Client: The target is a uroporphyrinogen decarboxylase family protein from Bacillaceae: DIPYVLETIKLLTTEQLSVPLIGFSGAPFTIASYMIEGGPSKNYNKTKAFMYTEPKAWFALMDKLGDMVIMYVKSQIKAGAKAIQIFDSWVGALNVEDYRTFIKPVMSRIFNSLR

The starting nanobody, numbered sequentially along its chain, is: QVQLQESGGGLVQAGGSLRLSCAASGITFSGKHLAWYRQTPGKQRERIAIIFTNGYPHYVDSVKGRFTISRDDAKNTMYLQMNSLIPEDTAVYYCNLIYVRGGDAEDFWGRGTQVTVSS

This is the structural model for those sequences.
């Protein structure tokens, strides 16, 4: 699935576009919540419980998803994307301090890696 | 009635150490998550360390390697060992108990203890 996205970006950027192509990715929280909840969720109760009951596993998952997001975003840029939109669903799901504890470290690493 | 009380704060010179304690009455620490926050004047409280029910700790970068959070559930007490203190660590430090049930969280707070680090 990922190679087709990259090939499409490259074709569009070299042949047909007069406007910048925007790539995209899910943020680690968004991806992890979908995996843990088994789909979309309004309240994220299973995800929040997992953060607190299995914190070591949560941080390991964030590290792995962070690496994946970095690699995927860099590949889109190399293929010709001029900007990247990262979809993050933490707002409304987490209070600010839980975001700072559980999410912000991996997000900072992602953005620092993409400079 | 839940009460959390911090102790061990005070004045210390840069490079020094302090150990903060938090004792609870009206609630047990077992089964709850515990955290230390700090607040400097004019800023919002910042969670600097959390220790989960299983003893796993997590720290913000500014204190990682210098501060150690620990818990003794048998004594109903939490600790923060603060080493290599710098003036930027000057703040009121708060004990926080987090009770999580079914995705909901309830917070309990201590009154705070002042830590002042002089240069």

Consultant: All structures and binding effects here are computed estimates that would need testing in the lab.

Client: What do I50L and Y56L do together?

Consultant: They are predicted to diminish binding. In the parent, CDR2's Tyr56 rests against target Pro55, Lys56 and Phe59, while Ile50 grazes target Tyr52 and Thr101. The variant has no reliable pose. Leucine may be a poor substitute for the broad ring, but either edit could be responsible.

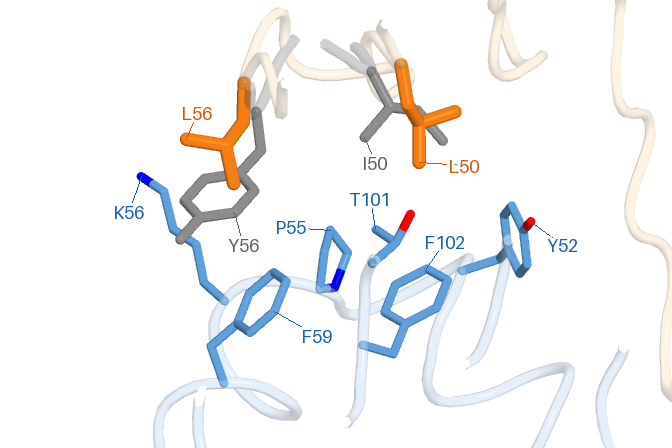
Y56L and I50L near target Tyr52, Pro55, Lys56 and Phe59, with old side chains gray, new ones orange and target residues blue. The close-ups each come from a single predicted structure, whose polar contacts are dashed; the text counts only contacts that most of the models share.

Client: How about Y56F with G103L?

Consultant: Predicted binding diminishes, and the placement is uncertain. Phe56 keeps the ring but drops the hydroxyl. In CDR3, leucine replaces a flexible glycine that brushed target Asn45 and Lys48, polar neighbors that may not suit it.

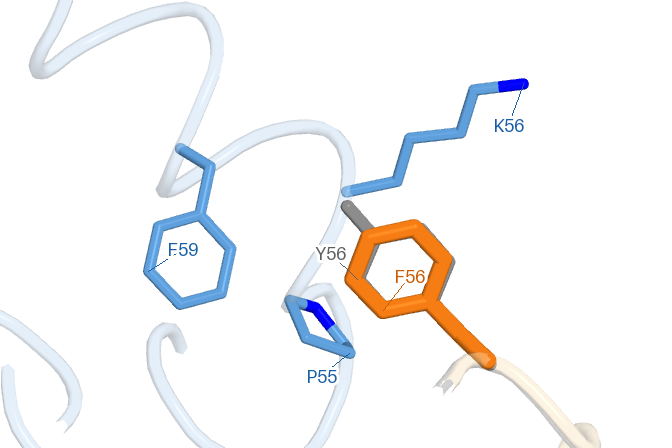
Y56F beside target Pro55, Lys56 and Phe59.

Client: And I50P with V100F?

Consultant: This pair is predicted to diminish binding sharply, leaving no dependable pose. Proline could distort the binder's strand, and phenylalanine may be too bulky where Val100 lay against target Tyr52.

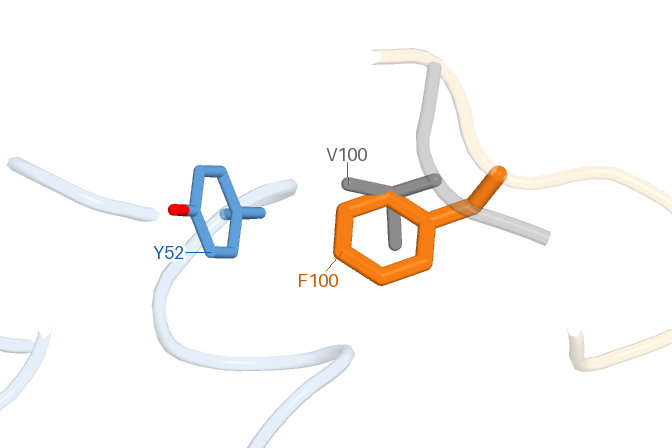
V100F near target Tyr52, with the variant laid onto the parent's pose.

Client: What happens with H58N and V100A?

Consultant: The pair is expected to diminish binding. The parent's His58 leans on target Phe59, and its Val100 on target Tyr52. Both replacements are smaller and might cover those rings less well, though the variant's position is too uncertain to tell.

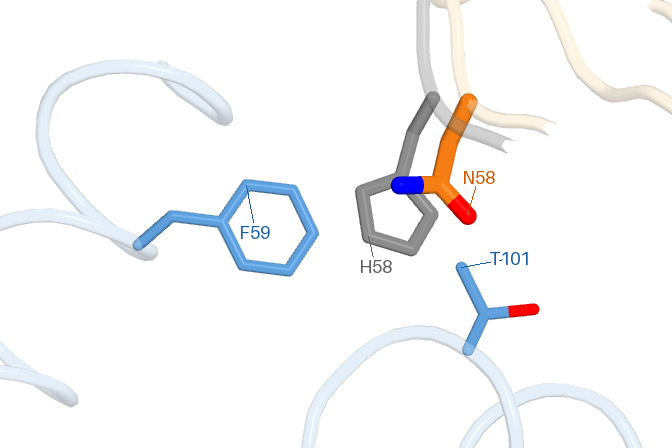
H58N near target Phe59 and Thr101.

Client: What about Y56I and G103Q?

Consultant: They are predicted to diminish binding greatly. Branched isoleucine replaces the flat ring that met target Pro55, Lys56 and Phe59, and glutamine restricts the loop more than glycine. Without a credible pose, neither can be singled out.

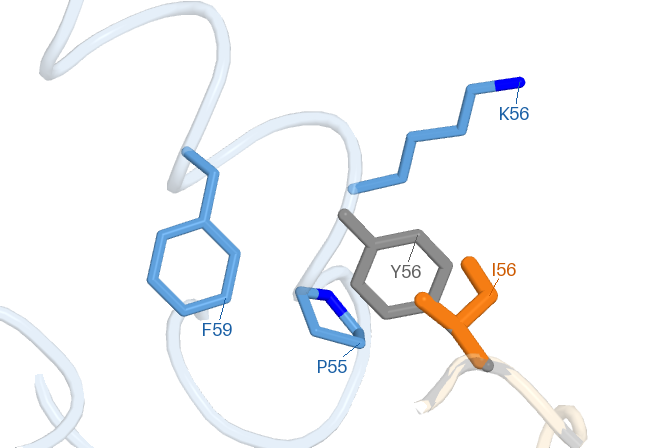
Y56I near target Pro55, Lys56 and Phe59, with the variant laid onto the parent's pose.

Client: How do V100I and A105I fare?

Consultant: They are predicted to boost binding, so this variant becomes the parent. Ile100 keeps valine's contact with target Tyr52. Ala105 had no lasting contact, whereas Ile105 just reaches target Tyr52 and Asp98. Extra hydrocarbon around the tyrosine ring plausibly helps, though the edits share the credit.

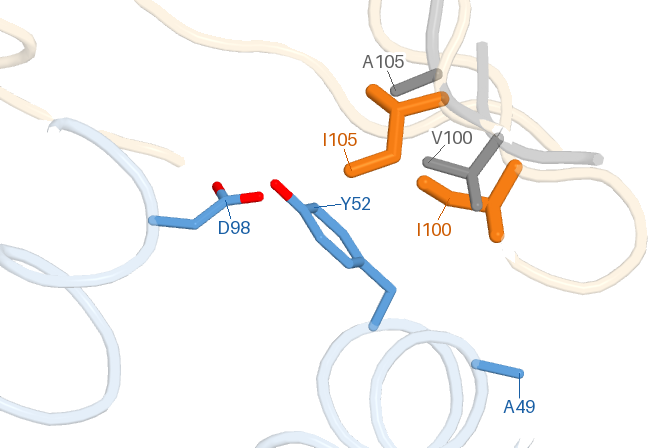
V100I and A105I with target Ala49, Tyr52 and Asp98.

Client: What comes of H33N and H58R?

Consultant: Together they boost predicted binding, and both are carried forward. In CDR1, Asn33 sits against target Tyr52 as histidine did. His58 touched target Phe59 and Thr101 in the parent; Arg58 retains only Phe59, whose ring may suit its long chain and flat, charged tip. The binder's framework Arg47 also gains a hydrogen bond to target Tyr52, so the benefit may be partly indirect.

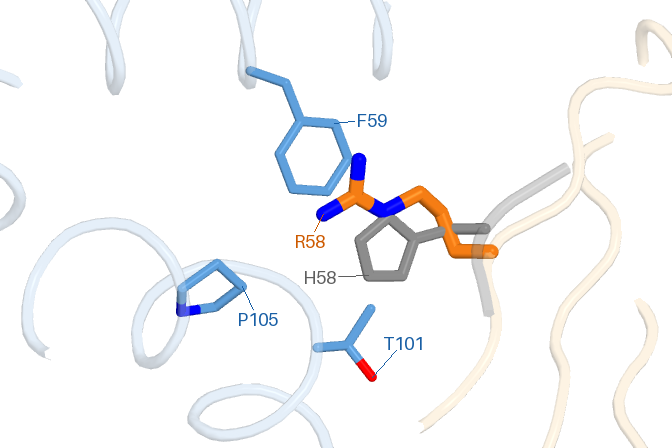
H58R with target Phe59, Thr101 and Pro105.

Client: And I50T with R58K?

Consultant: Binding is predicted to diminish substantially, with no trustworthy pose. Threonine adds polarity where Ile50 skimmed target Tyr52 and Thr101. Lysine keeps the charge but lacks arginine's flat end, which may matter against target Phe59.

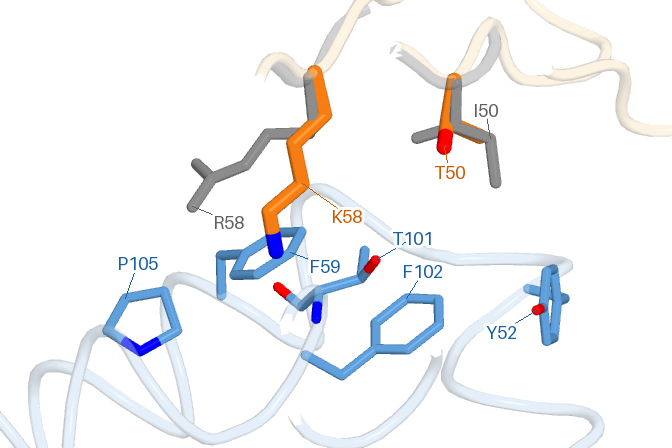
R58K and I50T near target Tyr52, Phe59 and Thr101, with the variant laid onto the parent's pose.

Client: What does N54P do alone?

Consultant: It is predicted to boost binding and joins the parent. Neither asparagine nor proline here holds a contact with the target. Elsewhere, the binder's Asn33 trades packing against target Tyr52 for a hydrogen bond to that residue's backbone. Proline may stiffen CDR2 in a useful shape, but that is an inference.

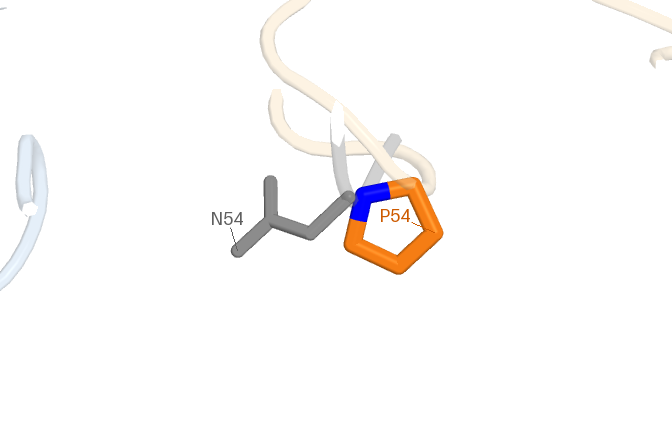
N54P, with no target residue close enough to be drawn.

Client: How about G103E and D107E?

Consultant: These edits boost binding in the prediction, and both are kept. Gly103 only brushed target Asn45, while Glu103 lies against Asn45 and Lys46. Its negative charge may suit the lysine, although no salt bridge appears. Binder position 107 stays clear of the target before and after, and Ile50 now settles against target Tyr52. Glu103 offers the more direct explanation, but its effect is not isolated.

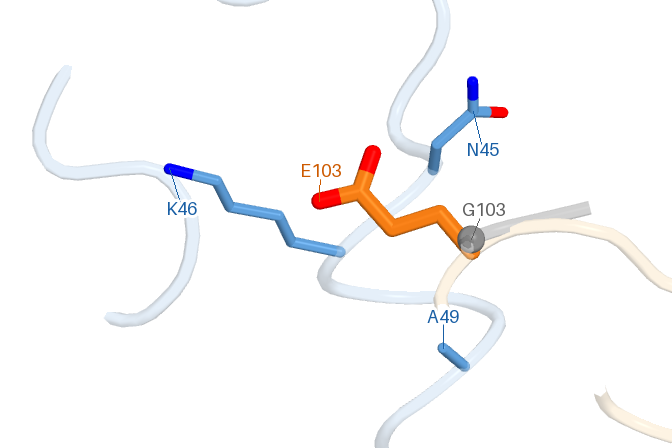
G103E with target Asn45, Lys46 and Ala49.

Client: What about Y56K by itself?

Consultant: It is predicted to diminish binding severely. Tyrosine's contacts with target Pro55, Lys56 and Phe59 disappear, the new lysine finds no stable partner, and the nanobody shifts. This suggests the tyrosine is an anchor.

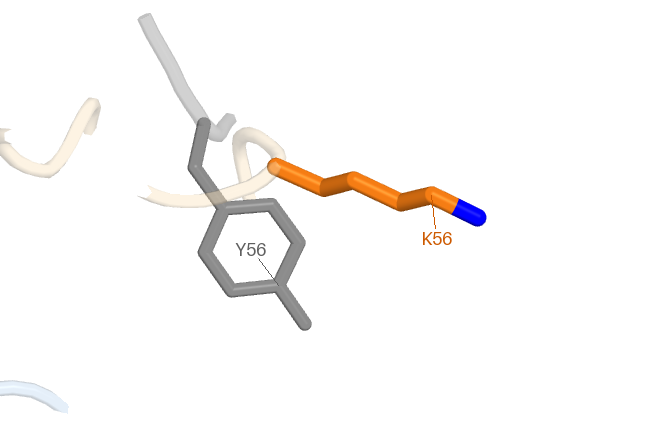
Y56K with the parent laid onto the new pose and no target residue close enough to be drawn.

Client: And Y56R?

Consultant: Arginine also greatly diminishes predicted binding. The same contacts vanish and the pose moves. Both replacements remove the aromatic ring and bring positive charge toward target Lys56, and either feature could hurt.

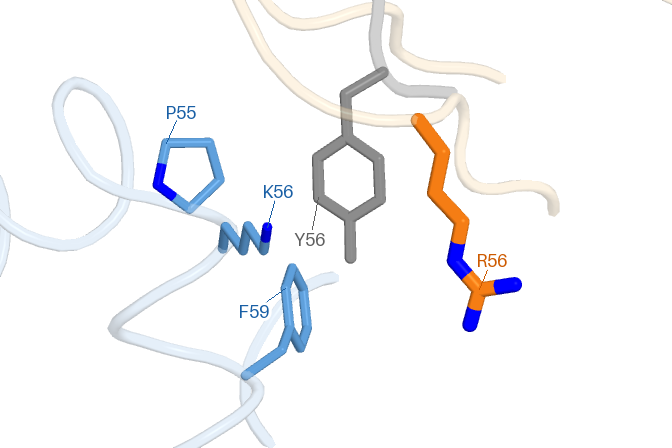
Y56R near target Pro55, Lys56 and Phe59.

Client: What happens with F52H and E103V?

Consultant: They are expected to diminish binding drastically. The binder's Phe52 nestled against target Tyr52, Pro55 and Phe102, but the more polar histidine holds no contact. The nanobody docks differently: where Glu103 met target Asn45 and Lys46, Val103 touches target Met107 and Phe111 and makes a backbone hydrogen bond with target Tyr99. These new contacts apparently cannot replace the original interface.

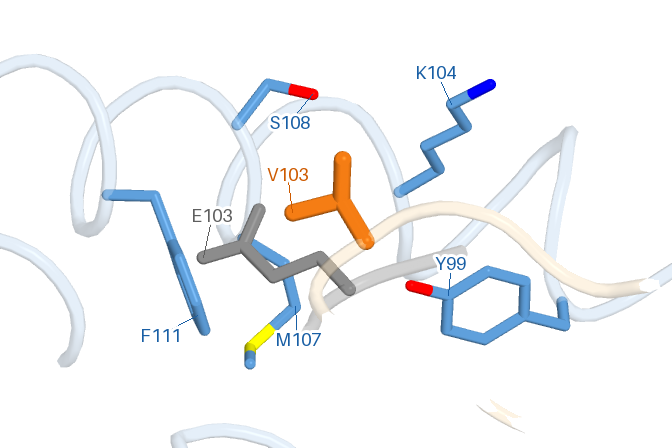
E103V near target Tyr99, Met107 and Phe111, with the parent laid onto the new pose.

Client: How do I50N and I100L compare with the parent?

Consultant: They are predicted to diminish binding heavily, and no pose is convincing. Both isoleucines pressed against target Tyr52, with Ile100 also reaching target Thr53. Asparagine gives up nonpolar surface and leucine moves the branch point, so either might spoil the fit.

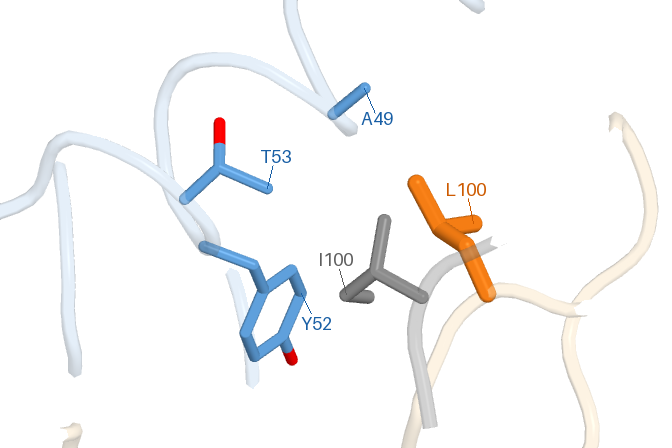
I100L near target Ala49, Tyr52 and Thr53, with the variant laid onto the parent's pose.

Client: What about N33F?

Consultant: This edit strongly diminishes predicted binding. Phe33 touches target Tyr52 and Thr53, but cannot make asparagine's hydrogen bond to the Tyr52 backbone. The binder's Ile105 also loses its contact with that tyrosine. The large ring seems to cost more than it adds.

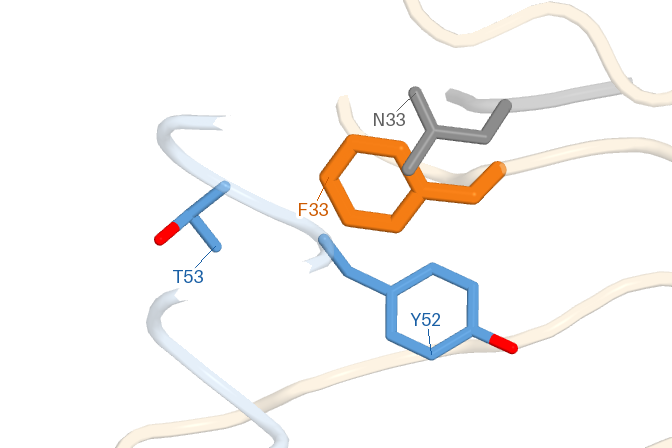
N33F with target Tyr52 and Thr53.

Client: And Y56K together with I105T?

Consultant: The combination is predicted to diminish binding steeply. Position 56 again loses target Pro55, Lys56 and Phe59, and Thr105 gives up isoleucine's contacts with target Lys48 and Tyr52. The binder's Phe52 leaves target Tyr52, while Asn33 gains packing there. Y56K alone already causes a large predicted loss, so threonine's share is unclear.

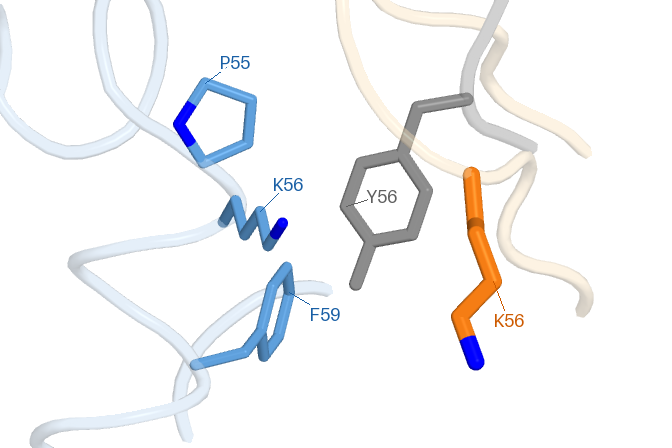
Y56K near target Pro55, Lys56 and Phe59.

Client: What do F52Y and Y56F do?

Consultant: They are predicted to diminish binding greatly, leaving the pose unresolved. Both rings remain, but binder position 52 gains a hydroxyl among target Tyr52, Pro55 and Phe102, while position 56 loses one beside target Pro55, Lys56 and Phe59. Aromatic character alone is apparently not enough.

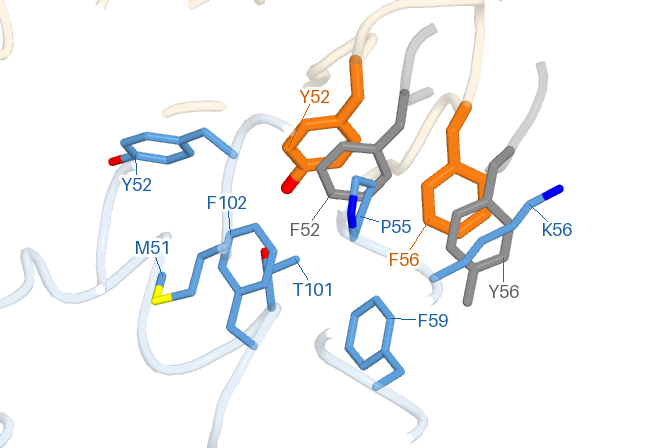
F52Y and Y56F near target Tyr52, Pro55, Lys56, Phe59 and Phe102.

Client: Which design is best overall?

Consultant: The one carrying H33N, N54P, H58R, V100I, G103E, A105I and D107E. These edits are predicted to boost binding greatly over the start, with moderate confidence in the modelled interface. Its sequence is: QVQLQESGGGLVQAGGSLRLSCAASGITFSGKNLAWYRQTPGKQRERIAIIFTPGYPRYVDSVKGRFTISRDDAKNTMYLQMNSLIPEDTAVYYCNLIYIRGEDIEEFWGRGTQVTVSS

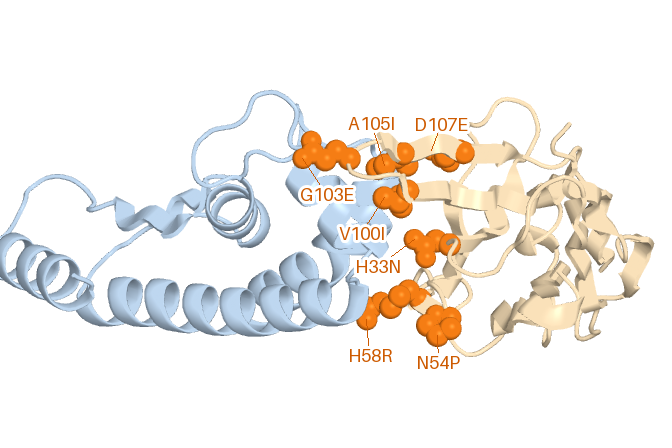
The whole final complex, with the target pale blue, the binder pale orange and side chains that differ from the start as orange spheres.

Client: What does this target want from a binder?

Consultant: The predictions favor surrounding Tyr52, on the target's helical surface, with nonpolar side chains: binder Ile50, Phe52, Ile98, Ile100 and Ile105. A compact polar residue, Asn33, bonds to that tyrosine's backbone. Binder Tyr56 covers target Pro55, Lys56 and Phe59, with Arg58 also against Phe59.

Among the polar contacts, the binder's unedited Arg47 forms a salt bridge with target Asp98 and hydrogen bonds with target Tyr52, Thr101 and Glu97, the last involving backbone. The predictions also favor Glu103 beside target Asn45 and Lys46, and a rigid proline at binder position 54.

They argue most clearly against positive charge at binder position 56 and a bulky phenylalanine at 33. Replacing Ile50 or Phe52 also looks risky, though that evidence comes only from paired edits.